Designing a nanobody against a cupin domain protein

The starting design is a nanobody that rests all three of its binding loops (CDRs) on a cupin domain-containing protein from Eubacteriales.

Target sequence: MNYIYGKDLTSALDSEYRVYLCGNLKKPQDLKYIHDEKNEMGISHYRKFTADIPHLHTQALEYNYLISGSSKILILDTGEEFVFEEGSIFVIPPMTKYASKHLADTKILFFKSPGGNDKQLIEVDDKVSKWLSAW

Starting binder: QVQLVESGGGMVQPGGSLRLSCAASGFTFSEYFMSWVRRAPGKGPEWVSVISPNGDDTSYADSVEGRFTISRDNAKNTLYLQMNSLKPEDTALYYCARGVSGYTGVTGYWGQGTQVTVSS

Backbone model:
Amino acid sequence: MNYIYGKDLTSALDSEYRVYLCGNLKKPQDLKYIHDEKNEMGISHYRKFTADIPHLHTQALEYNYLISGSSKILILDTGEEFVFEEGSIFVIPPMTKYASKHLADTKILFFKSPGGNDKQLIEVDDKVSKWLSAW
Amino acid sequence: QVQLVESGGGMVQPGGSLRLSCAASGFTFSEYFMSWVRRAPGKGPEWVSVISPNGDDTSYADSVEGRFTISRDNAKNTLYLQMNSLKPEDTALYYCARGVSGYTGVTGYWGQGTQVTVSS
Repeated sequence: MNYIYGKDLTSALDSEYRVYLCGNLKKPQDLKYIHDEKNEMGISHYRKFTADIPHLHTQALEYNYLISGSSKILILDTGEEFVFEEGSIFVIPPMTKYASKHLADTKILFFKSPGGNDKQLIEVDDKVSKWLSAW
Repeated sequence: QVQLVESGGGMVQPGGSLRLSCAASGFTFSEYFMSWVRRAPGKGPEWVSVISPNGDDTSYADSVEGRFTISRDNAKNTLYLQMNSLKPEDTALYYCARGVSGYTGVTGYWGQGTQVTVSS
């Protein structure tokens, strides 16, 4: 039986903006996580307004459940923008170039299948950079 | 006019450390992703690292991950690269660049570079 107690998770999230719950991490993590060779799960806690580095995943389907707060997702190839709030779930397919930003106090549970690092960073122009600089 | 001025390069033995700085002016520094790019002798530019505008999200090339740390001080308009466990392969001219990466030409703004030499 593999588990993480809630108080240990809460304590880890107090000092880290991202904590992995399941996966096969190359780097050690202080919080003991559930080993999973196929999948990866974690929580991101954005304590302040945060823009993520634009990227795509070459293989992974990325499921995101918005525990609290709000996120904006910009699909770079289409220009389509999504605004997600607490309770929303969205799935980002592989090979999707996107930019994202999150209001302060946003928490997201993410699940990637397959797990592991398949992220490719995406260069963006000044228009997208400015979009990322504020909500 | 956008200006980026790198400093902190030098000679160091393998296993040593250096801290690079980049002073930025001519734009609202806190609004932009910032990157480090390096050019080894006889090689093209190689992306090293990127940091988000508020400093919370970072990413590194596989060759430097675990050894280098990018950071920024938006109050001082300064970008940093802490380089630990340096190897001869890290010998290069290191550039500060505005944007996620400097290799596509989209950013267009690089400094003059600071030389890092790792040799015994």

Numbering runs sequentially along each chain, not by an antibody scheme. The binder's CDR1 lies against a helical stretch of the target around Ser129 and Ser133, while CDR2 follows the target loop from Lys48 to Ile53. CDR3 meets target Glu123 and makes a salt bridge from its Arg98 to target Asp126. Every structure and outcome here is a computer prediction, with nothing measured in a laboratory. Each variant is compared with the reference, the best design so far.

1. Q: In the binder's CDR3, take valine 100 to proline, threonine 104 to valine and valine 106 to threonine. Both original valines rest on target Glu123, while Thr104 has no lasting contact. Might this make a weaker binder?

A: Yes, a far weaker one is predicted, with no reliable placement on the target. Proline restricts the backbone and may distort the loop, though its effect is not isolated.

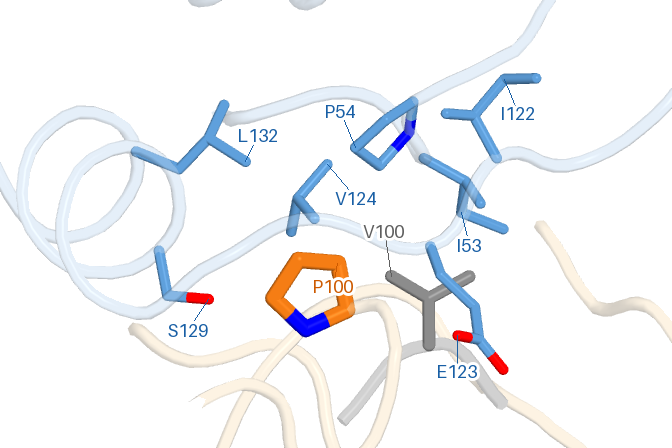
Valine 100 to proline near target Ile122 and Glu123, with the old side chain gray, the new one orange and target residues blue. Throughout, dashed lines are the polar contacts of just the one model drawn; the text counts only contacts that most of the models share.

2. Q: Binder Tyr32 leans on target Ser129, and binder Asn54 hydrogen-bonds to the backbone of target Phe49. Would tyrosine 32 to tryptophan and asparagine 54 to glutamate strengthen the grip?

A: No, the predicted grip weakens sharply, and no clear pose emerges. Glutamate's side chain cannot donate a hydrogen bond as asparagine's can, and tryptophan may crowd the helix.

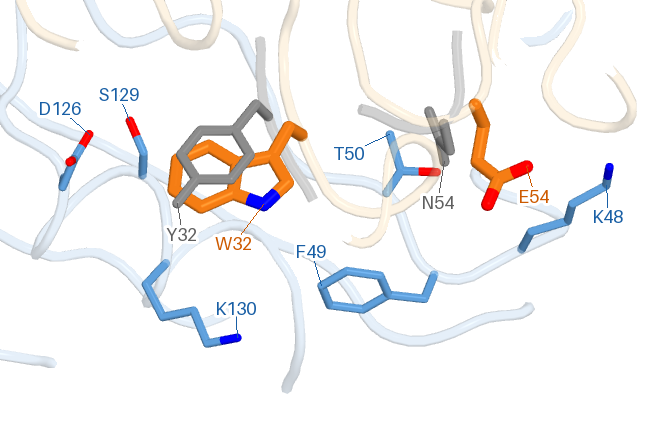
Tyrosine 32 to tryptophan and asparagine 54 to glutamate, near target Ser129 and Phe49.

3. Q: Binder Glu31 touches target Ser133, binder Asp56 pairs with target Lys48, and binder Asp57 bonds to the target's Ile53 backbone beside Asp52. How is binding affected by glutamate 31 to aspartate, aspartate 56 to asparagine and aspartate 57 to serine?

A: Positively, by a large predicted margin, and this becomes the reference. Asp31 makes a salt bridge with target Lys130 and hydrogen bonds with Ser129 and Ser133. Asn56 and Ser57 bond to the target backbone at Phe49 and Ala51, respectively. Removing negative charge beside target Asp52 plausibly helps, but the substitutions share the credit.

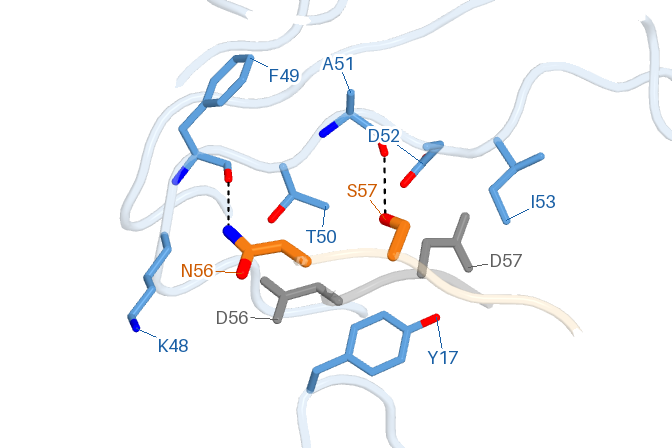
Aspartate 56 to asparagine and aspartate 57 to serine, near target Phe49, Ala51 and Asp52.

4. Q: Binder Asn56 holds target Phe49 and Thr50, binder Arg98 pairs with target Asp126, and binder Gly99 grazes target Glu123. Do asparagine 56 to threonine, arginine 98 to lysine and glycine 99 to histidine give a weaker binder?

A: Yes, much weaker in the prediction, which leaves the pose uncertain. Lysine keeps the charge but may miss arginine's geometry, and histidine may not fit where glycine does.

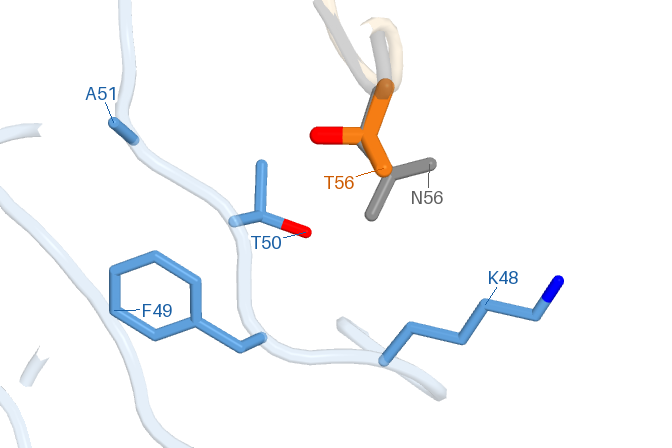
Asparagine 56 to threonine, drawn on the reference's pose near target Phe49 and Thr50.

5. Q: Binder Tyr32 contacts target Asp126 and Ser129, binder Phe33 nestles against target Ile53, Pro54 and Leu132, and binder Thr58 brushes that same Ile53. Would tyrosine 32 to histidine, phenylalanine 33 to asparagine and threonine 58 to serine tighten the hold?

A: No, the modelled hold is far looser, without a dependable pose. Polar asparagine probably suits the hydrophobic patch poorly, although the other changes may contribute.

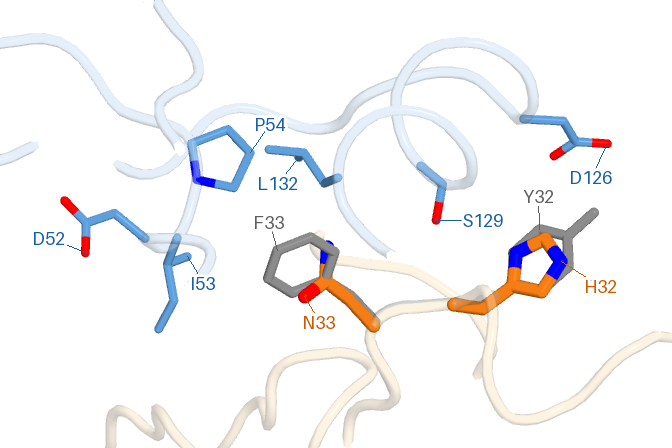
Tyrosine 32 to histidine and phenylalanine 33 to asparagine, drawn on the reference's pose near target Pro54, Ser129 and Leu132.

6. Q: Binder Phe33 covers that patch, binder Ser59 skims target Ile53 and Leu121, and binder Gly102 skims target Glu123. How does binding respond to phenylalanine 33 to leucine, serine 59 to asparagine and glycine 102 to lysine?

A: Very negatively, as computed, and no convincing complex forms. Hydrophobic leucine may be unable to replace the flat ring, or lysine may disturb CDR3.

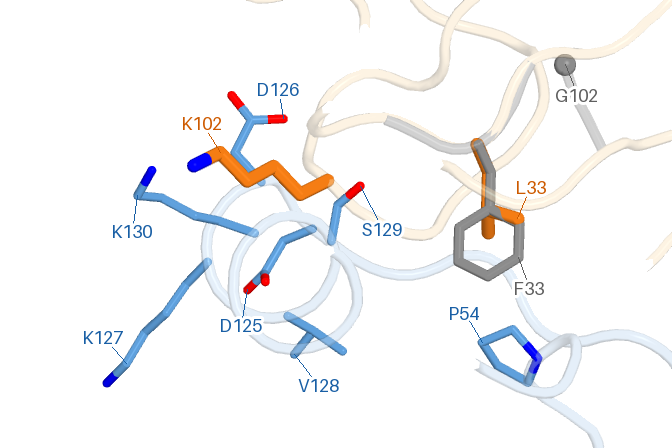
Phenylalanine 33 to leucine and glycine 102 to lysine, drawn on the reference's pose near target Pro54, Asp126 and Ser129.

7. Q: Binder Asp31 holds target Ser129, Lys130 and Ser133, while binder Asn56 and Ser57 bond to the target loop's backbone. Might aspartate 31 to glutamate, asparagine 56 to aspartate and serine 57 to asparagine weaken binding?

A: Yes, predicted binding falls steeply. Glu31 lacks the bonds to target Lys130 and Ser133, and Asp56 trades target Phe49 for a salt bridge with Lys48. Asn57 keeps its bond to target Ala51 and adds one to Asp52, so a neutral residue at 57 is apparently not enough.

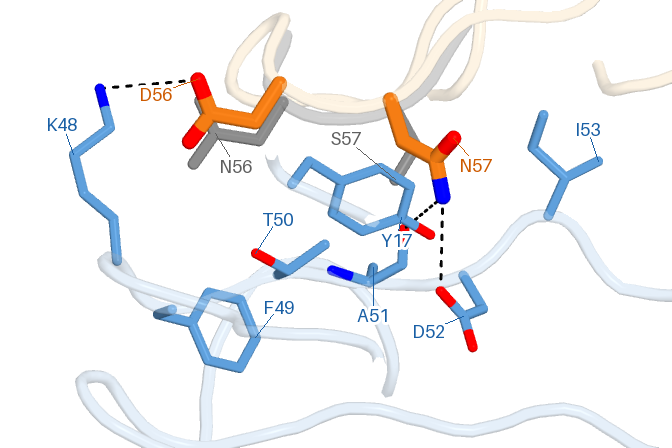
Asparagine 56 to aspartate and serine 57 to asparagine, near target Lys48, Ala51 and Asp52.

8. Q: Binder Tyr32 lies against target Asp126 and Ser129. Would tyrosine 32 to methionine strengthen the grip?

A: Yes, predicted binding strengthens, and Met32 joins the reference. It touches the same residues, while binder Phe33 gains a backbone hydrogen bond to target Ser129 and binder Asp31 settles against target Lys130. A slimmer side chain may let CDR1 sit closer to the helix.

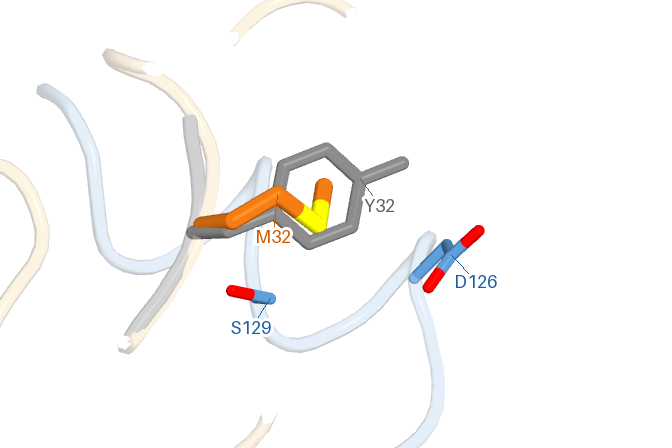
Tyrosine 32 to methionine beside target Asp126 and Ser129.

9. Q: Binder Ser101 bonds through its backbone to target Glu123, and binder Thr107 has no steady partner on the target. How is binding affected by serine 101 to leucine and threonine 107 to lysine?

A: Positively, in the prediction, and both carry forward. Leu101 keeps the backbone bond and lies along target Leu121, Ile122 and Glu123, while Lys107 makes no lasting contact. Added hydrophobic packing is the likelier cause, though neither substitution is tested alone.

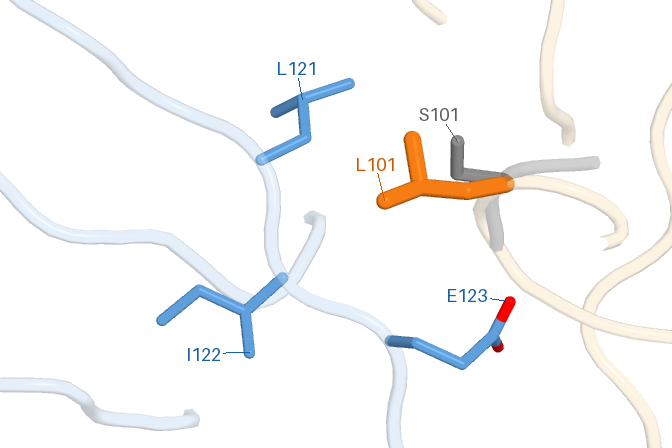
Serine 101 to leucine beside target Leu121, Ile122 and Glu123.

10. Q: Binder Met32 rests on target Asp126 and Ser129. Does methionine 32 to threonine make a weaker binder?

A: Not weaker, just about equivalent as modelled, so the reference keeps methionine. Thr32 only grazes target Ser129, but binder Asp31 and Phe33 gain packing against target Ser133 and Val124, respectively. Shedding the aromatic ring may matter more than methionine's own contacts.

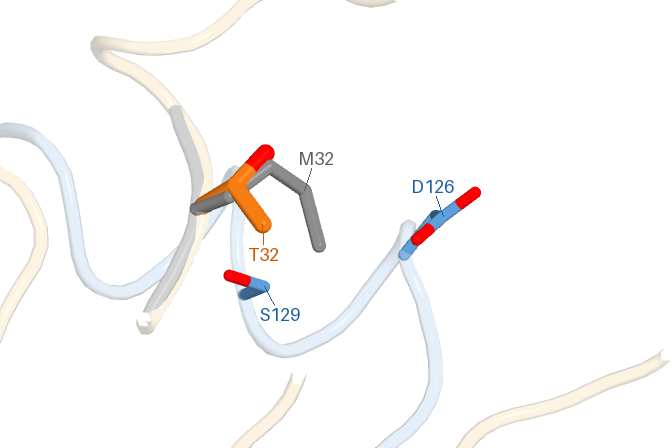
Methionine 32 to threonine beside target Asp126 and Ser129.

11. Q: Binder Ser52 just reaches target Ala51 and Ile53, as binder Gly99 does target Glu123. Would serine 52 to tryptophan and glycine 99 to alanine improve the grip?

A: No, the expected grip is far weaker, and the nanobody finds no settled position. Light contact need not mean spare room: tryptophan may clash, and alanine may restrict a bend that glycine allows.

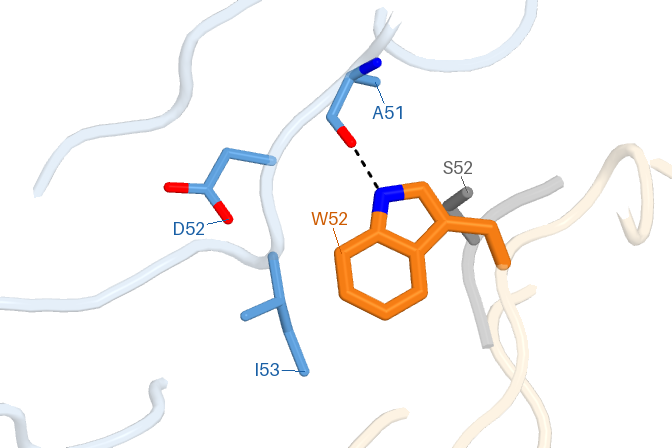
Serine 52 to tryptophan near target Ala51, Asp52 and Ile53.

12. Q: Binder Asn56 bonds to target Phe49, while binder Val100 and Leu101 line target Ile122 and bond through their backbones to Glu123. Might asparagine 56 to aspartate, valine 100 to isoleucine and leucine 101 to proline weaken binding?

A: Yes, the predicted loss is large. Asp56 turns to target Lys48, Ile100 shifts to target Pro54 and Val124, and Pro101 scarcely meets the target. Binder positions 100 to 102 lose their backbone bonds to target Glu123, and binder Asp31 loses hydrogen bonds to the helix. Proline, lacking a backbone NH, may put CDR3 out of register.

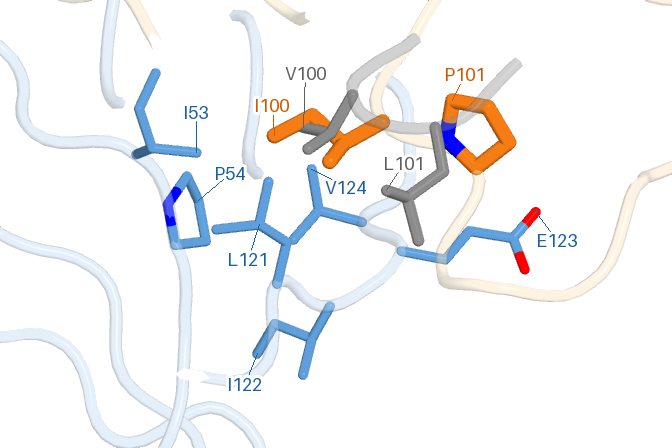
Valine 100 to isoleucine and leucine 101 to proline, near target Pro54, Glu123 and Val124.

13. Q: Binder Ser30 brushes target Ser133, binder Asp31 holds the target helix, and binder Gly99 brushes target Glu123. Do serine 30 to proline, aspartate 31 to proline and glycine 99 to lysine leave a weaker binder?

A: Yes, far weaker by computation. Pro30 has no steady contact, and Pro31 forfeits the bonds to target Lys130 and Ser133. Lys99 touches target Glu123 without a salt bridge, and binder Gly102 loses its bond there. These polar losses probably contribute.

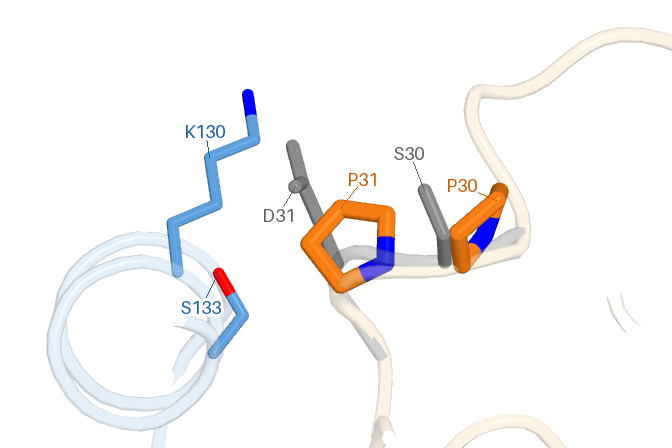
Serine 30 to proline and aspartate 31 to proline, near target Lys130 and Ser133.

14. Q: Binder Asn54 and Asn56 bond to the target's Phe49 backbone, and binder Val100 sits against target Ile122 and Glu123. Would asparagine 54 to valine, asparagine 56 to isoleucine and valine 100 to tyrosine strengthen binding?

A: No, predicted binding drops greatly, with no trustworthy pose. Valine and isoleucine side chains cannot make those hydrogen bonds, and tyrosine may be too large.

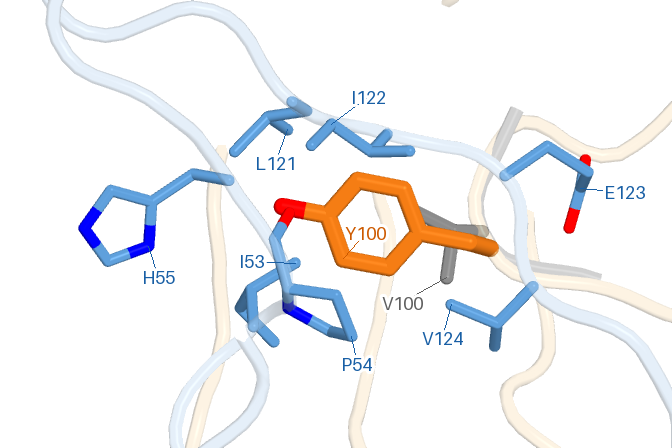
Valine 100 to tyrosine, drawn on the reference's pose near target Pro54, Ile122 and Glu123.

15. Q: Binder Asn56 meets target Phe49 and Thr50, binder Ser59 skims target Ile53 and Leu121, and binder Val100 meets target Ile122 and Glu123. How is binding affected by asparagine 56 to histidine, serine 59 to valine and valine 100 to arginine?

A: Negatively, by a wide predicted margin. With the pose unresolved, contacts cannot say why, but arginine may overfill valine's space.

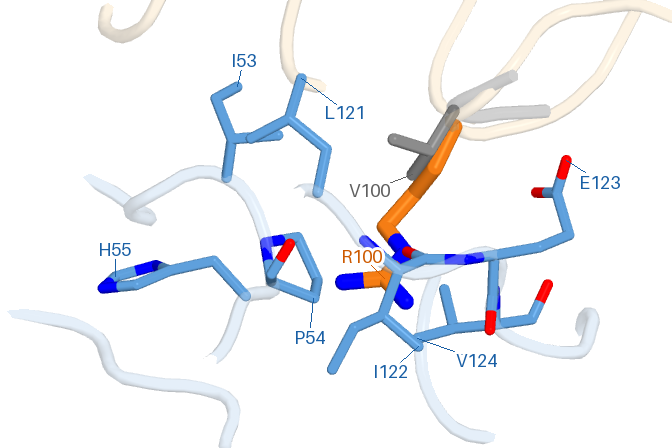
Valine 100 to arginine, drawn on the reference's pose near target Pro54, Ile122 and Glu123.

The best design is variant 9, which differs from the start by Asp31, Met32, Asn56, Ser57, Leu101 and Lys107. It is predicted to bind far better, with a confidently modelled interface.

Final binder: QVQLVESGGGMVQPGGSLRLSCAASGFTFSDMFMSWVRRAPGKGPEWVSVISPNGNSTSYADSVEGRFTISRDNAKNTLYLQMNSLKPEDTALYYCARGVLGYTGVKGYWGQGTQVTVSS

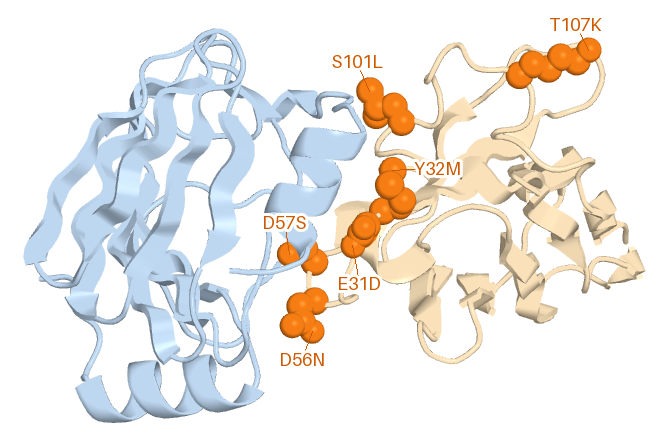
The final complex, with the target pale blue, the binder pale orange and side chains that differ from the start as orange spheres.

What does this target want? Against its helix, the predictions favor a short acidic residue at binder position 31, paired with target Lys130, and methionine or threonine over tyrosine at 32. They favor keeping binder Phe33 on the hydrophobic patch and binder Arg98 beside target Asp126. Along the target loop from Phe49 to Ala51, they favor neutral hydrogen-bonding side chains: the binder's Asn54, Asn56 and Ser57. In CDR3, they favor compact Val100 and hydrophobic Leu101, with the backbone from 100 to 103 free to bond to target Glu123.

The predictions disfavor acids at binder positions 54, 56 and 57, proline in the contacting stretches of CDR1 and CDR3, and extra bulk at 52, 99 and 100. These cautions come from combined substitutions, so the blame on any one position remains an inference.